# Substitutions in an antibody Fv against a Paraburkholderia ethanolamine utilization protein

Target, ethanolamine utilization protein: MDSGAVSVHFDSGHLFLDLSDGESVEFPLGWFPVLQAATETERGHFAISLDRQQLYWPDLDEEMSISALLQSLPDRTRH

Starting heavy (HC) and light (LC) variable domains, each numbered sequentially: VH: QVQLQQSGPELVRPGVSVKISCKGSGYNFTKGRIHWVKQSHAESLEWIGVINPGKGKTNYNQKFKDKATMTVDISSSTAYLELARLTSEDSAIYYCARLAKGPGALGYWGQGTLVTVSS VL: DIVMTQTPKFLLVSAGDKVTITCKASQSSEGPLTWYQQKPGQSPKLLIYYDSVRAAGVPDRFTGSGYGTDFTFTISTVQAEDLAVYFCQQNNTNPYTFGGGTKVEIK

Folding the sequences together gives this model.
């Protein structure tokens, strides 16, 4: 069973990704230059795909693959 | 599919300007940021800057701010790099590239434009 | 500017050898590291993004790893078609600097 995105939130230095398995993971906001340069309102205006495997920011013409983000975490085994 | 097609090679004299084109296809041009990269030799890549066609916003490497000017023509889906007051140090291959959506990394590259500044 | 120091500059190896390339940033960009491959006469090709994620179609012999300012790129069993120059890049802090490149030749 693949984890999917439930929600995203931010602080001044990080993106926090909440997953369907109940876990949360975090990434430094510098990983996402388009989001880092955006306003708080623009960052908060996102959509989650029906399969929960993609995030979109229509105001920024940006997107993220959840599977790619999770694969990048060295302590999180991919299965 | 995304393609970036660049103008052909340029042989120019020192002191003049050259303008290189990069035509984007297979995507909404106003939504794709175009980066420019200089390759002086096989082991030297330098980021020149990025232009956002939809918002007209540019962000330059400070090293190139007095050398390079990035513009776009939305009606022809073409980005331009103009290099001013050319010297032999400007002889290089110049690439346009854009981010692959998601990775935040340059996934699509033009074929490169060779600029040769003759002595 | 963040300086990306890439070592070694040159490798001459045999097919089947393991290739290891390092990329050291002068300070953390707080962004991910990217690796590109440029074969002779071609444009650069994206191989690795988000420090360690292979781009679509990239064989699993290519791996990336690292933390903070110290990053490593490995070809586990090099093949003749891997003859190329390899570059790292940070793309969070302007200017988005590339490493100095590593030329890999196969004897």
């Amino acid at each position: 069973m693949d984890s999917g995105a439930v929600s995203v939130h931010f602080d001044s230095g990080h993106l926090f990704l909440d997953l369907s398995d109940g876990e949360s993971v975090e990434f430094p906001l510098g990983w996402f230059p388009v989001l880092q340069a955006a306003t708080e309102t623009e960052r908060g205006h996102f959509a989650i795909s029906l399969d929960r495997q993609q995030l979109y920011w229509p105001d920024l013409d940006e997107e993220m693959s959840i599977s790619a983000l999770l694969q990048s975490l060295p302590d999180r085994t991919r299965h | 599919q995304v393609q970036l097609q660049q103008s052909g090679p340029e042989l120019v004299r020192p002191g003049v300007s050259v303008k290189i084109s990069c035509k984007g296809s297979g995507y909404n041009f106003t939504k794709g940021r175009i980066h420019w990269v200089k390759q002086s030799h096989a082991e030297s890549l330098e980021w020149i800057g990025v232009i956002n066609p939809g918002k007209g916003k540019t962000n330059y490497n400070q090293k190139f701010k007095d050398k390079a000017t990035m513009t776009v023509d939305i009606s022809s889906s073409t980005a331009y790099l103009e290099l001013a007051r050319l010297t032999s140090e400007d002889s290089a291959i110049y690439y346009c590239a854009r981010l692959a959506k998601g990775p935040g990394a340059l996934g699509y590259w033009g074929q490169g434009t060779l600029v040769t500044v003759s002595s | 500017d963040i300086v990306m120091t890439q070592t070694p500059k040159f490798l001459l190896v045999s097919a089947g050898d393991k290739v290891t390339i390092t990329c050291k940033a002068s300070q953390s960009s707080e962004g991910p590291l990217t690796w590109y491959q440029q074969k002779p006469g071609q444009s650069p090709k994206l191989l690795i993004y988000y420090d360690s994620v292979r781009a679509a179609g990239v064989p699993d012999r290519f791996t990336g790893s690292g933390y903070g300012t110290d990053f490593t790129f490995t070809i586990s069993t090099v093949q003749a078609e891997d003859l190329a120059v390899y570059f790292c890049q940070q793309n969070n802090t302007n200017p988005y600097t590339f490493g100095g490149g590593t030329k890999v030749e196969i004897k």

All structures and outcomes here are computed predictions, untested by experiment.

## Round 1

LC G31D/P32L/Y49E/Y50F is a predicted loss for binding, and the starting design remains the template. In that design, LC P32 in CDR-L1 rests against target W31, while LC Y50 in CDR-L2 meets target W31, A68 and L69. The variant has no reliable placement. Altering two partners of the same tryptophan may be responsible, though the two added acids could also matter.

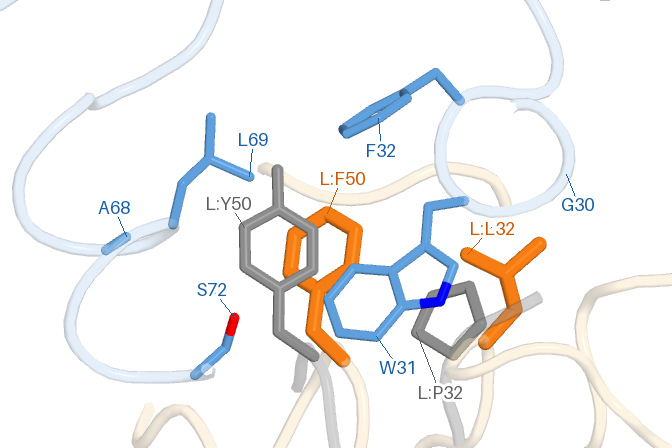
LC Y50F and P32L overlaid on the earlier pose near target W31, A68 and L69, with old side chains gray, new ones orange and target residues blue. The close-ups each come from a single predicted structure, whose polar contacts are dashed; the text goes by what most predictions agree on, which may be fewer bonds.

## Round 2

With HC G104S and LC G31L/Y96F, predicted binding is enhanced, and this mutant becomes the template. HC S104 in CDR-H3 grazes target W31, F32, P33 and E62, where glycine made no lasting contact. LC L31 turns a glancing touch on target G30 into packing, plausibly because a glycine leaves room for a hydrophobic neighbor. LC position 96 stays off the interface.

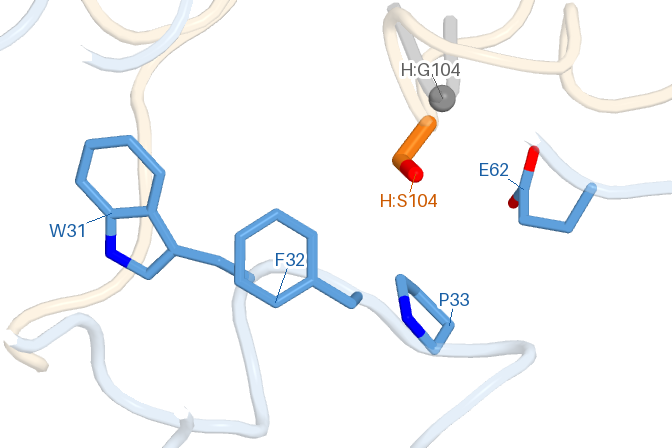
HC G104S beside target W31, F32, P33 and E62.

## Round 3

Following HC K101Q/P103S and LC E30D/T93G, the target is expected to be bound better, so all four carry forward. HC Q101 trades lysine's salt bridge with target D61 for a hydrogen bond to that residue's backbone, still lying against target E63. A neutral amide seems to suit this acidic strand. HC S103 gains light contact with target W31 and P33. LC D30 keeps glutamate's contacts with target P28 and W31, and LC G93 gives up a faint one with target Q36.

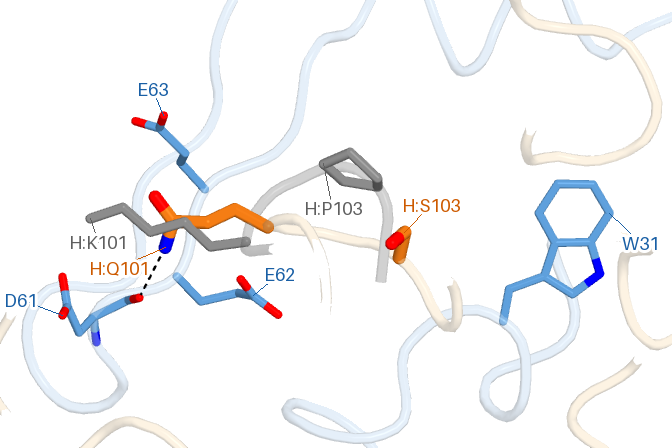
HC K101Q and P103S near target W31 and D61 to E63.

## Round 4

According to the prediction, HC Y27F/N28Q/R33Q/S103Y binds far worse than the template. HC Q28 and Q101 gain contact with target D61, but HC Q33 lacks arginine's light reach to target V34 and A37, and LC Y50 loses target F32. HC Y103 only skims the target, as serine did. These modest shifts do not explain so large a drop.

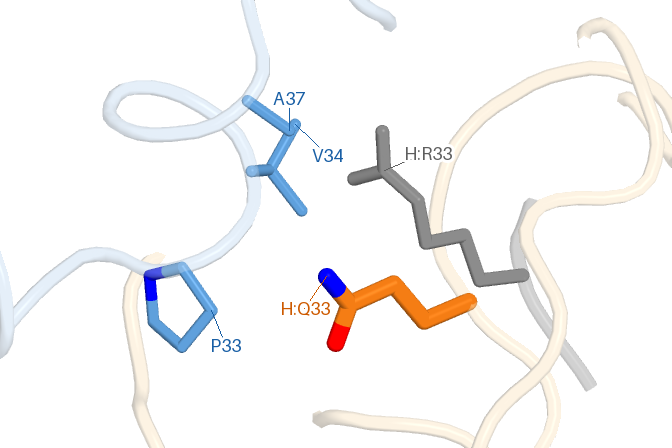
HC R33Q near target P33, V34 and A37.

## Round 5

Modelled binding after HC G102T/S103F is much weaker, with no dependable pose. The template's HC G102 uses its backbone to hydrogen-bond with target E62 and E63. Such close approach to a strand may require glycine's small size and flexibility, although the phenylalanine next door could also interfere.

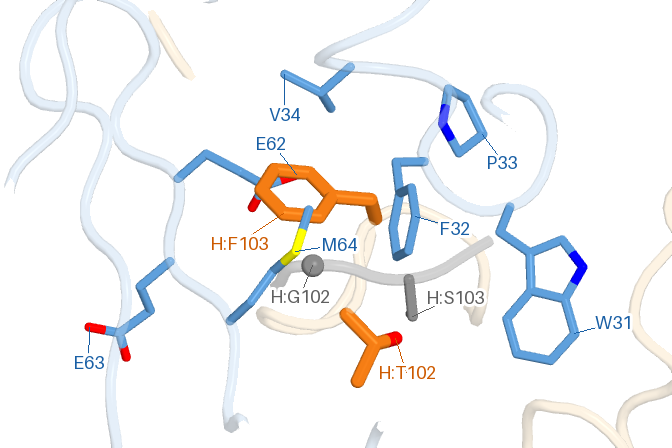
HC G102T and S103F superimposed on the earlier pose near target W31, P33, E62 and E63.

## Round 6

The predicted affinity of LC S52N/N91Y comes out ahead, making it the template. Serine at LC 52 only brushed target Q71 and S72, whereas asparagine, both a donor and an acceptor, hydrogen-bonds to target Q71 and D75. LC Y91 in CDR-L3 settles against target P33, a favorable pairing of aromatic and proline rings. HC R98 gains a salt bridge to target D61, while LC V53 loses target S72.

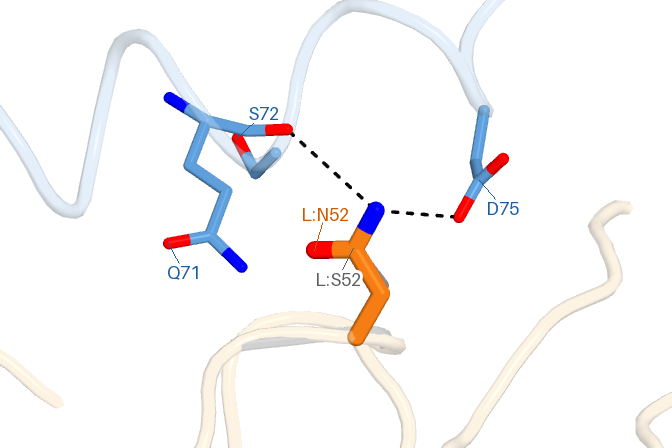
LC S52N with target Q71, S72 and D75.

## Round 7

HC K31G/G102R/S103H with LC Y91L is a large predicted loss, and the complex cannot be placed with confidence. The substitutions remove the HC K31 side chain from target P58, D59 and D61, and the LC Y91 ring from target P33. Arginine at HC 102 may also crowd the backbone pairing with target E63.

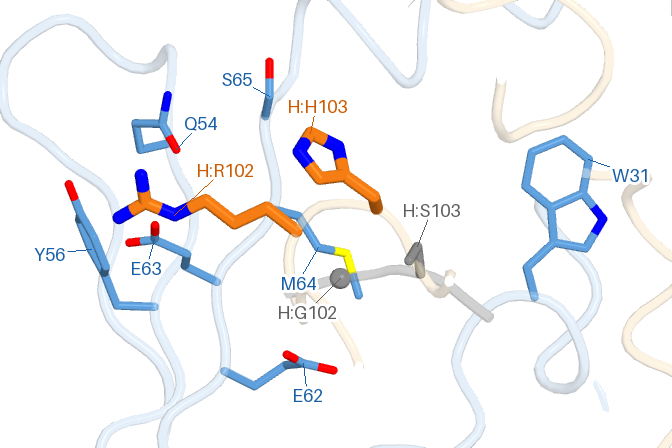
HC G102R and S103H laid over the earlier pose near target W31 and E62 to S65.

## Round 8

For the mutant HC K55I/S103L with LC Y49V/N52Y, computed binding is sharply diminished and the pose is uncertain. HC K55 had no lasting contact, and HC S103 and framework LC Y49 only marginal ones. Replacing the LC N52 amide, a partner of target Q71 and D75, is one plausible cause.

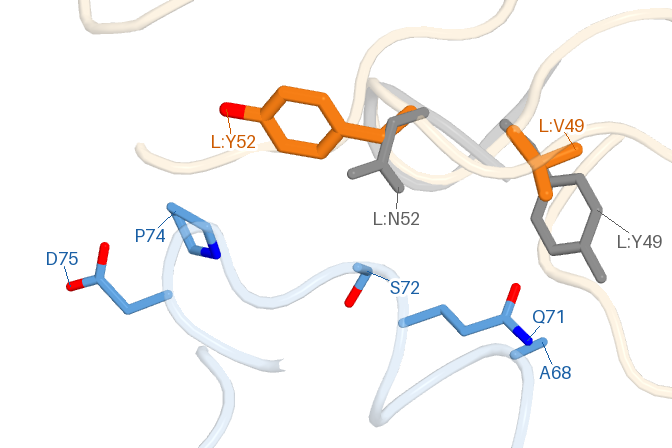
LC N52Y and Y49V near target A68, Q71, S72 and D75.

## Round 9

Following HC G102L and LC L31E/Y49F/Y91V, the target is predicted to be bound far worse, with no settled orientation. The glycine beside the target strand again acquires a side chain. LC 31 also puts a charge where leucine covered target G30, and LC 91 loses the ring that met target P33.

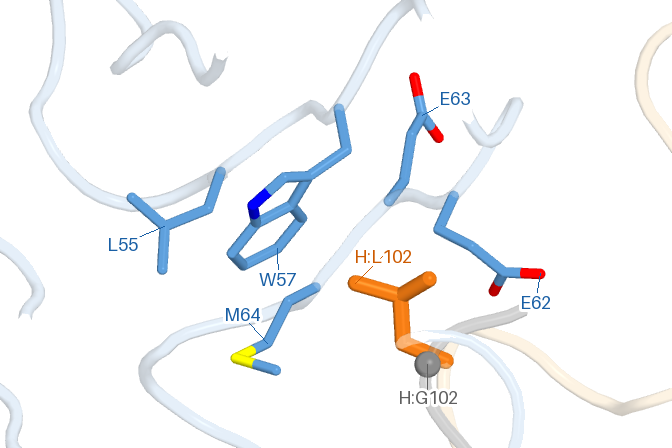
HC G102L near target L55, W57 and E62 to M64.

## Round 10

The prediction has HC Y27R/N28Y/L99W with LC V53T binding far worse than the template, and yields no trustworthy pose. HC Y27 and N28 only skirted target D61. HC L99 sat against target P33, where tryptophan may be too large, and LC T53 adds polarity where valine met target A68 and Q71.

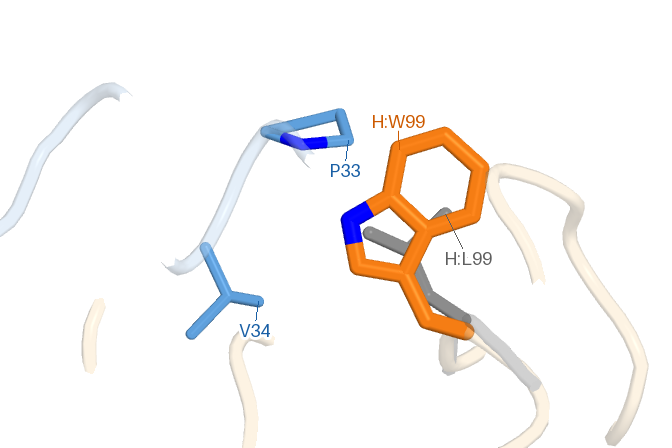
HC L99W mapped onto the earlier pose beside target P33 and V34.

## Round 11

Predicted binding after LC N52S/Y91F is weaker. The restored serine loses the hydrogen bonds to target Q71 and D75, and the HC R98 salt bridge to target D61 disappears, although LC V53 regains target S72. LC F91 still lies against target P33. This points toward the asparagine's value, without excluding a role for the tyrosine hydroxyl.

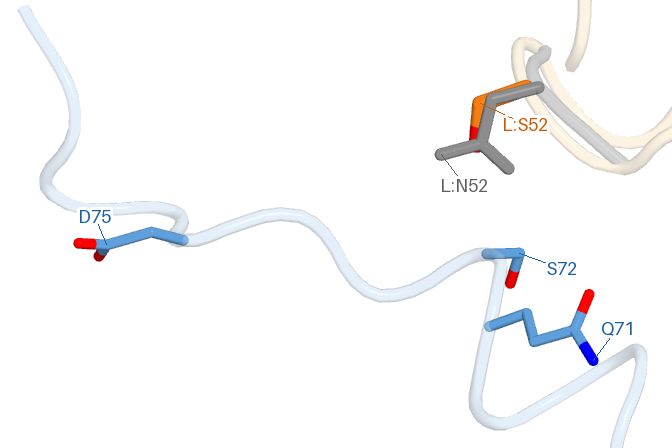
LC N52S with target Q71, S72 and D75.

## Round 12

The computed affinity of HC K55R/Q101K with LC D30W/P32F comes out far behind, without a credible pose. LC D30 lay against target P28 and bonded through its backbone to target W31, which LC P32 also touched. Two large aromatics may overfill this spot. Lysine at HC 101 allowed a pose earlier, so it seems a less likely cause.

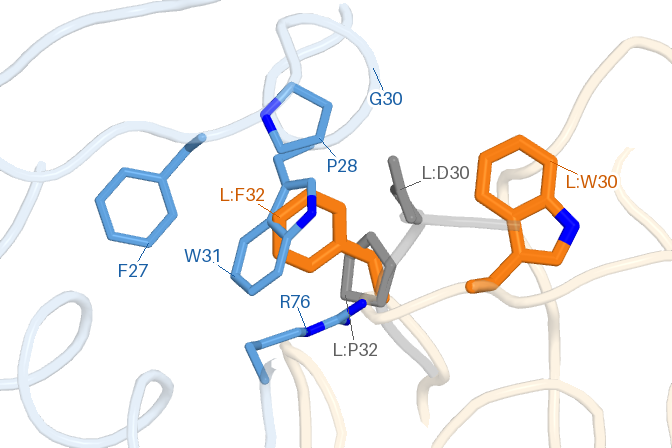
LC D30W and P32F overlaid on the earlier pose near target P28, G30 and W31.

## Round 13

HC K31L with LC L33V is a predicted gain and becomes the template. In CDR-H1, leucine gives up lysine's hydrogen bond to the target P58 backbone but adds target L60 to its contacts with D59 and D61. Nonpolar packing may suit this loop despite its acids. LC 33 has no lasting contact before or after, though an indirect effect is possible.

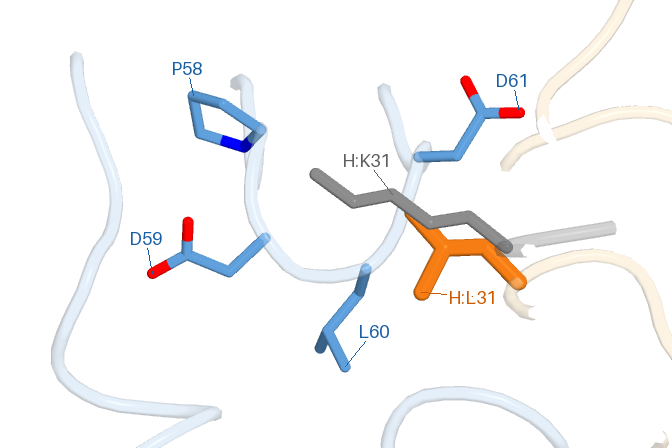
HC K31L against target P58, D59, L60 and D61.

## Round 14

In the mutant HC R98Y/S104T with LC Y49K/Y50F, predicted binding is greatly diminished and no clear pose emerges. HC Y98 cannot form arginine's salt bridge to target D61. Branching at HC 104 may disturb its backbone bond to target W31, and LC 50 loses its hydroxyl amid target W31, F32, A68, L69 and S72.

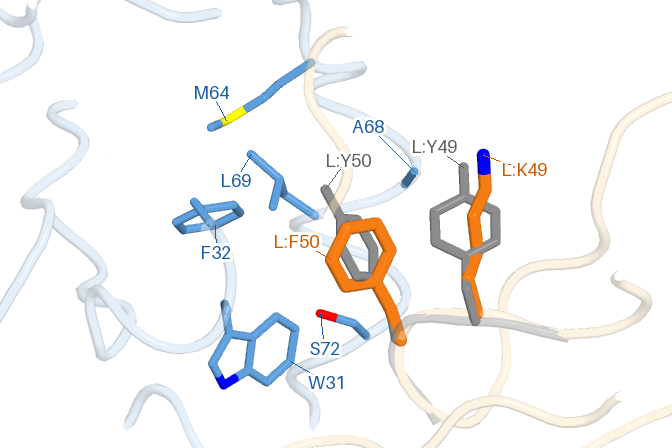
LC Y50F and Y49K superimposed on the earlier pose near target W31, F32, A68, L69 and S72.

## Round 15

Following HC S103L and LC L31F/P32L/Y49I, binding is expected to be far worse, and placement is unreliable. HC S103 and LC Y49 made only slight contacts, but LC L31 and P32 fitted against target G30 and W31. Extra bulk, or losing proline's rigidity, may spoil that fit.

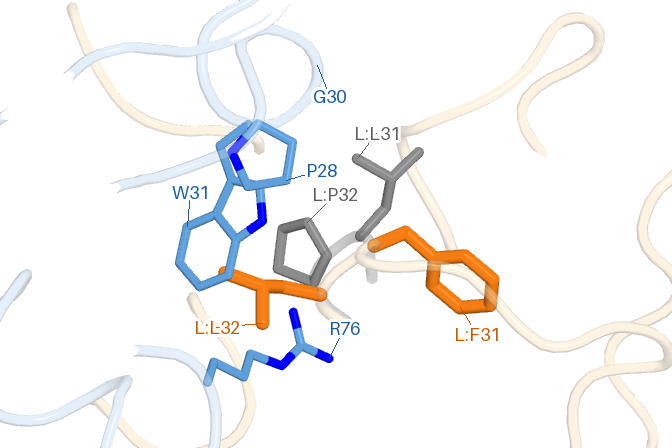
LC L31F and P32L laid over the earlier pose near target P28, G30 and W31.

## Round 16

According to the prediction, HC L31Q/S103G with LC D51N/N52F binds much worse, with the pose unresolved. The variant gives up leucine's packing against target D59 to D61, the LC D51 salt bridge to target R76, and the LC N52 amide beside target Q71. Their separate costs are unknown.

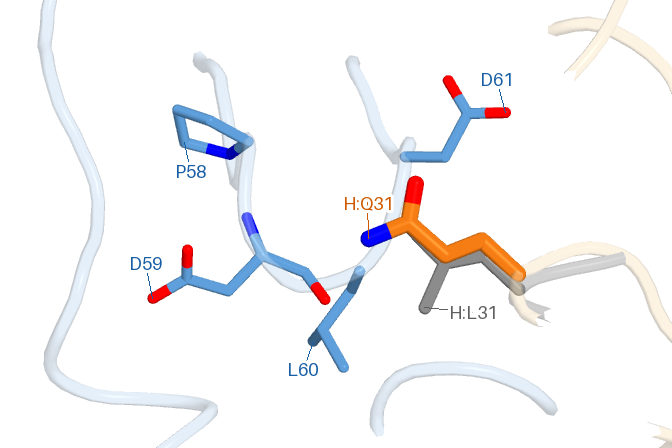
HC L31Q mapped onto the earlier pose beside target P58 to D61.

## Round 17

Modelled binding after HC S104L with LC Y91W is weaker. HC L104 rests against target W31 and P33 but lacks serine's backbone hydrogen bond to W31. LC W91 loses tyrosine's contacts with target G30 and P33. HC L99 also leaves target P33, and HC K55 loses a salt bridge to target E42. The larger side chains seem to unsettle the fit around the proline.

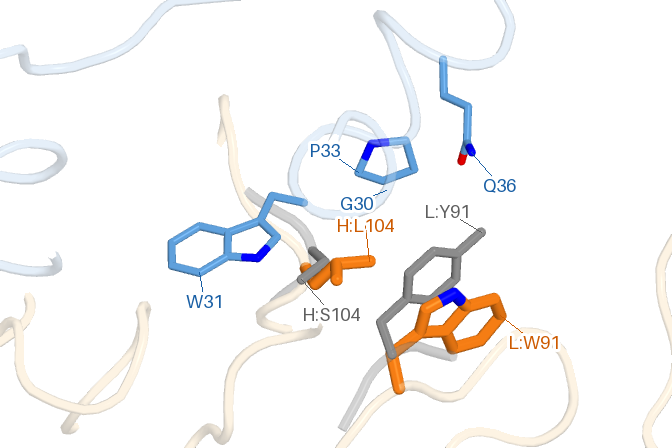
HC S104L and LC Y91W near target G30, W31, P33 and Q36.

## Round 18

The predicted affinity of HC A100R/G107L with LC D51S/N94Y comes out ahead, and all four are kept. LC Y94 newly grazes target P33, and HC R33 gains packing against target V34. Neither substituted HC position holds a target contact, and LC S51 forfeits the salt bridge to target R76, so the contacts explain little of the gain.

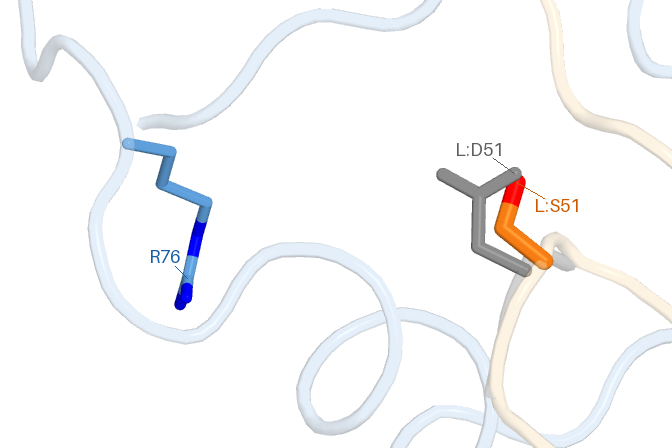
LC D51S near target R76.

## What the predictions favor

The round 18 design is the best overall, with a confidently modelled interface and far better predicted binding than the start.

Final sequences: VH: QVQLQQSGPELVRPGVSVKISCKGSGYNFTLGRIHWVKQSHAESLEWIGVINPGKGKTNYNQKFKDKATMTVDISSSTAYLELARLTSEDSAIYYCARLRQGSSALLYWGQGTLVTVSS VL: DIVMTQTPKFLLVSAGDKVTITCKASQSSDLPVTWYQQKPGQSPKLLIYYSNVRAAGVPDRFTGSGYGTDFTFTISTVQAEDLAVYFCQQYNGYPFTFGGGTKVEIK

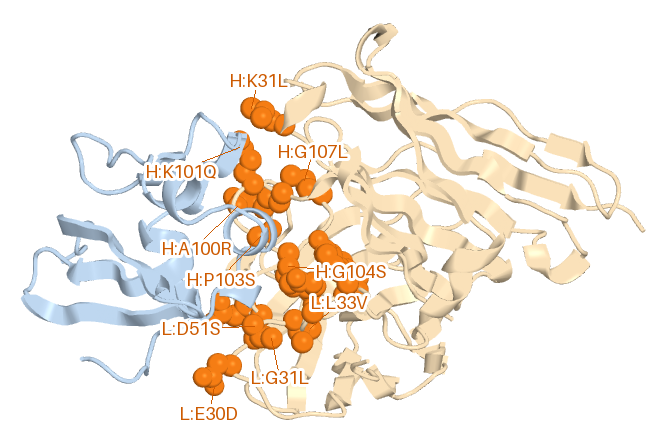
The final complex, with the target pale blue, the binder pale orange and side chains differing from the start as orange spheres.

Because substitutions came in groups, these preferences are inferences. Around target G30 to V34, the predictions favor close nonpolar packing from LC L31, P32, Y50 and Y91 and HC L99, with backbone hydrogen bonds to W31 from LC D30 and a small serine at HC 104. LC Y91 also hydrogen-bonds to target Q36, and HC R33 meets target V34.

Along target D59 to E63, they favor leucine at HC 31, arginine at HC 98 for a salt bridge, glutamine at HC 101 for hydrogen bonds, and glycine at HC 102 for backbone pairing. The helix from target A68 to S72 takes LC Y50, a nonpolar V53 and a hydrogen-bonding N52. HC K55 pairs with target E42, while the salt bridge to target R76 appears dispensable.

The predictions argue against any side chain at HC 102, bulk at HC 103 or 104, larger residues at LC 32, and replacing LC Y49, Y50, N52 or Y91. Every variant with such a change fared worse, though always alongside other substitutions.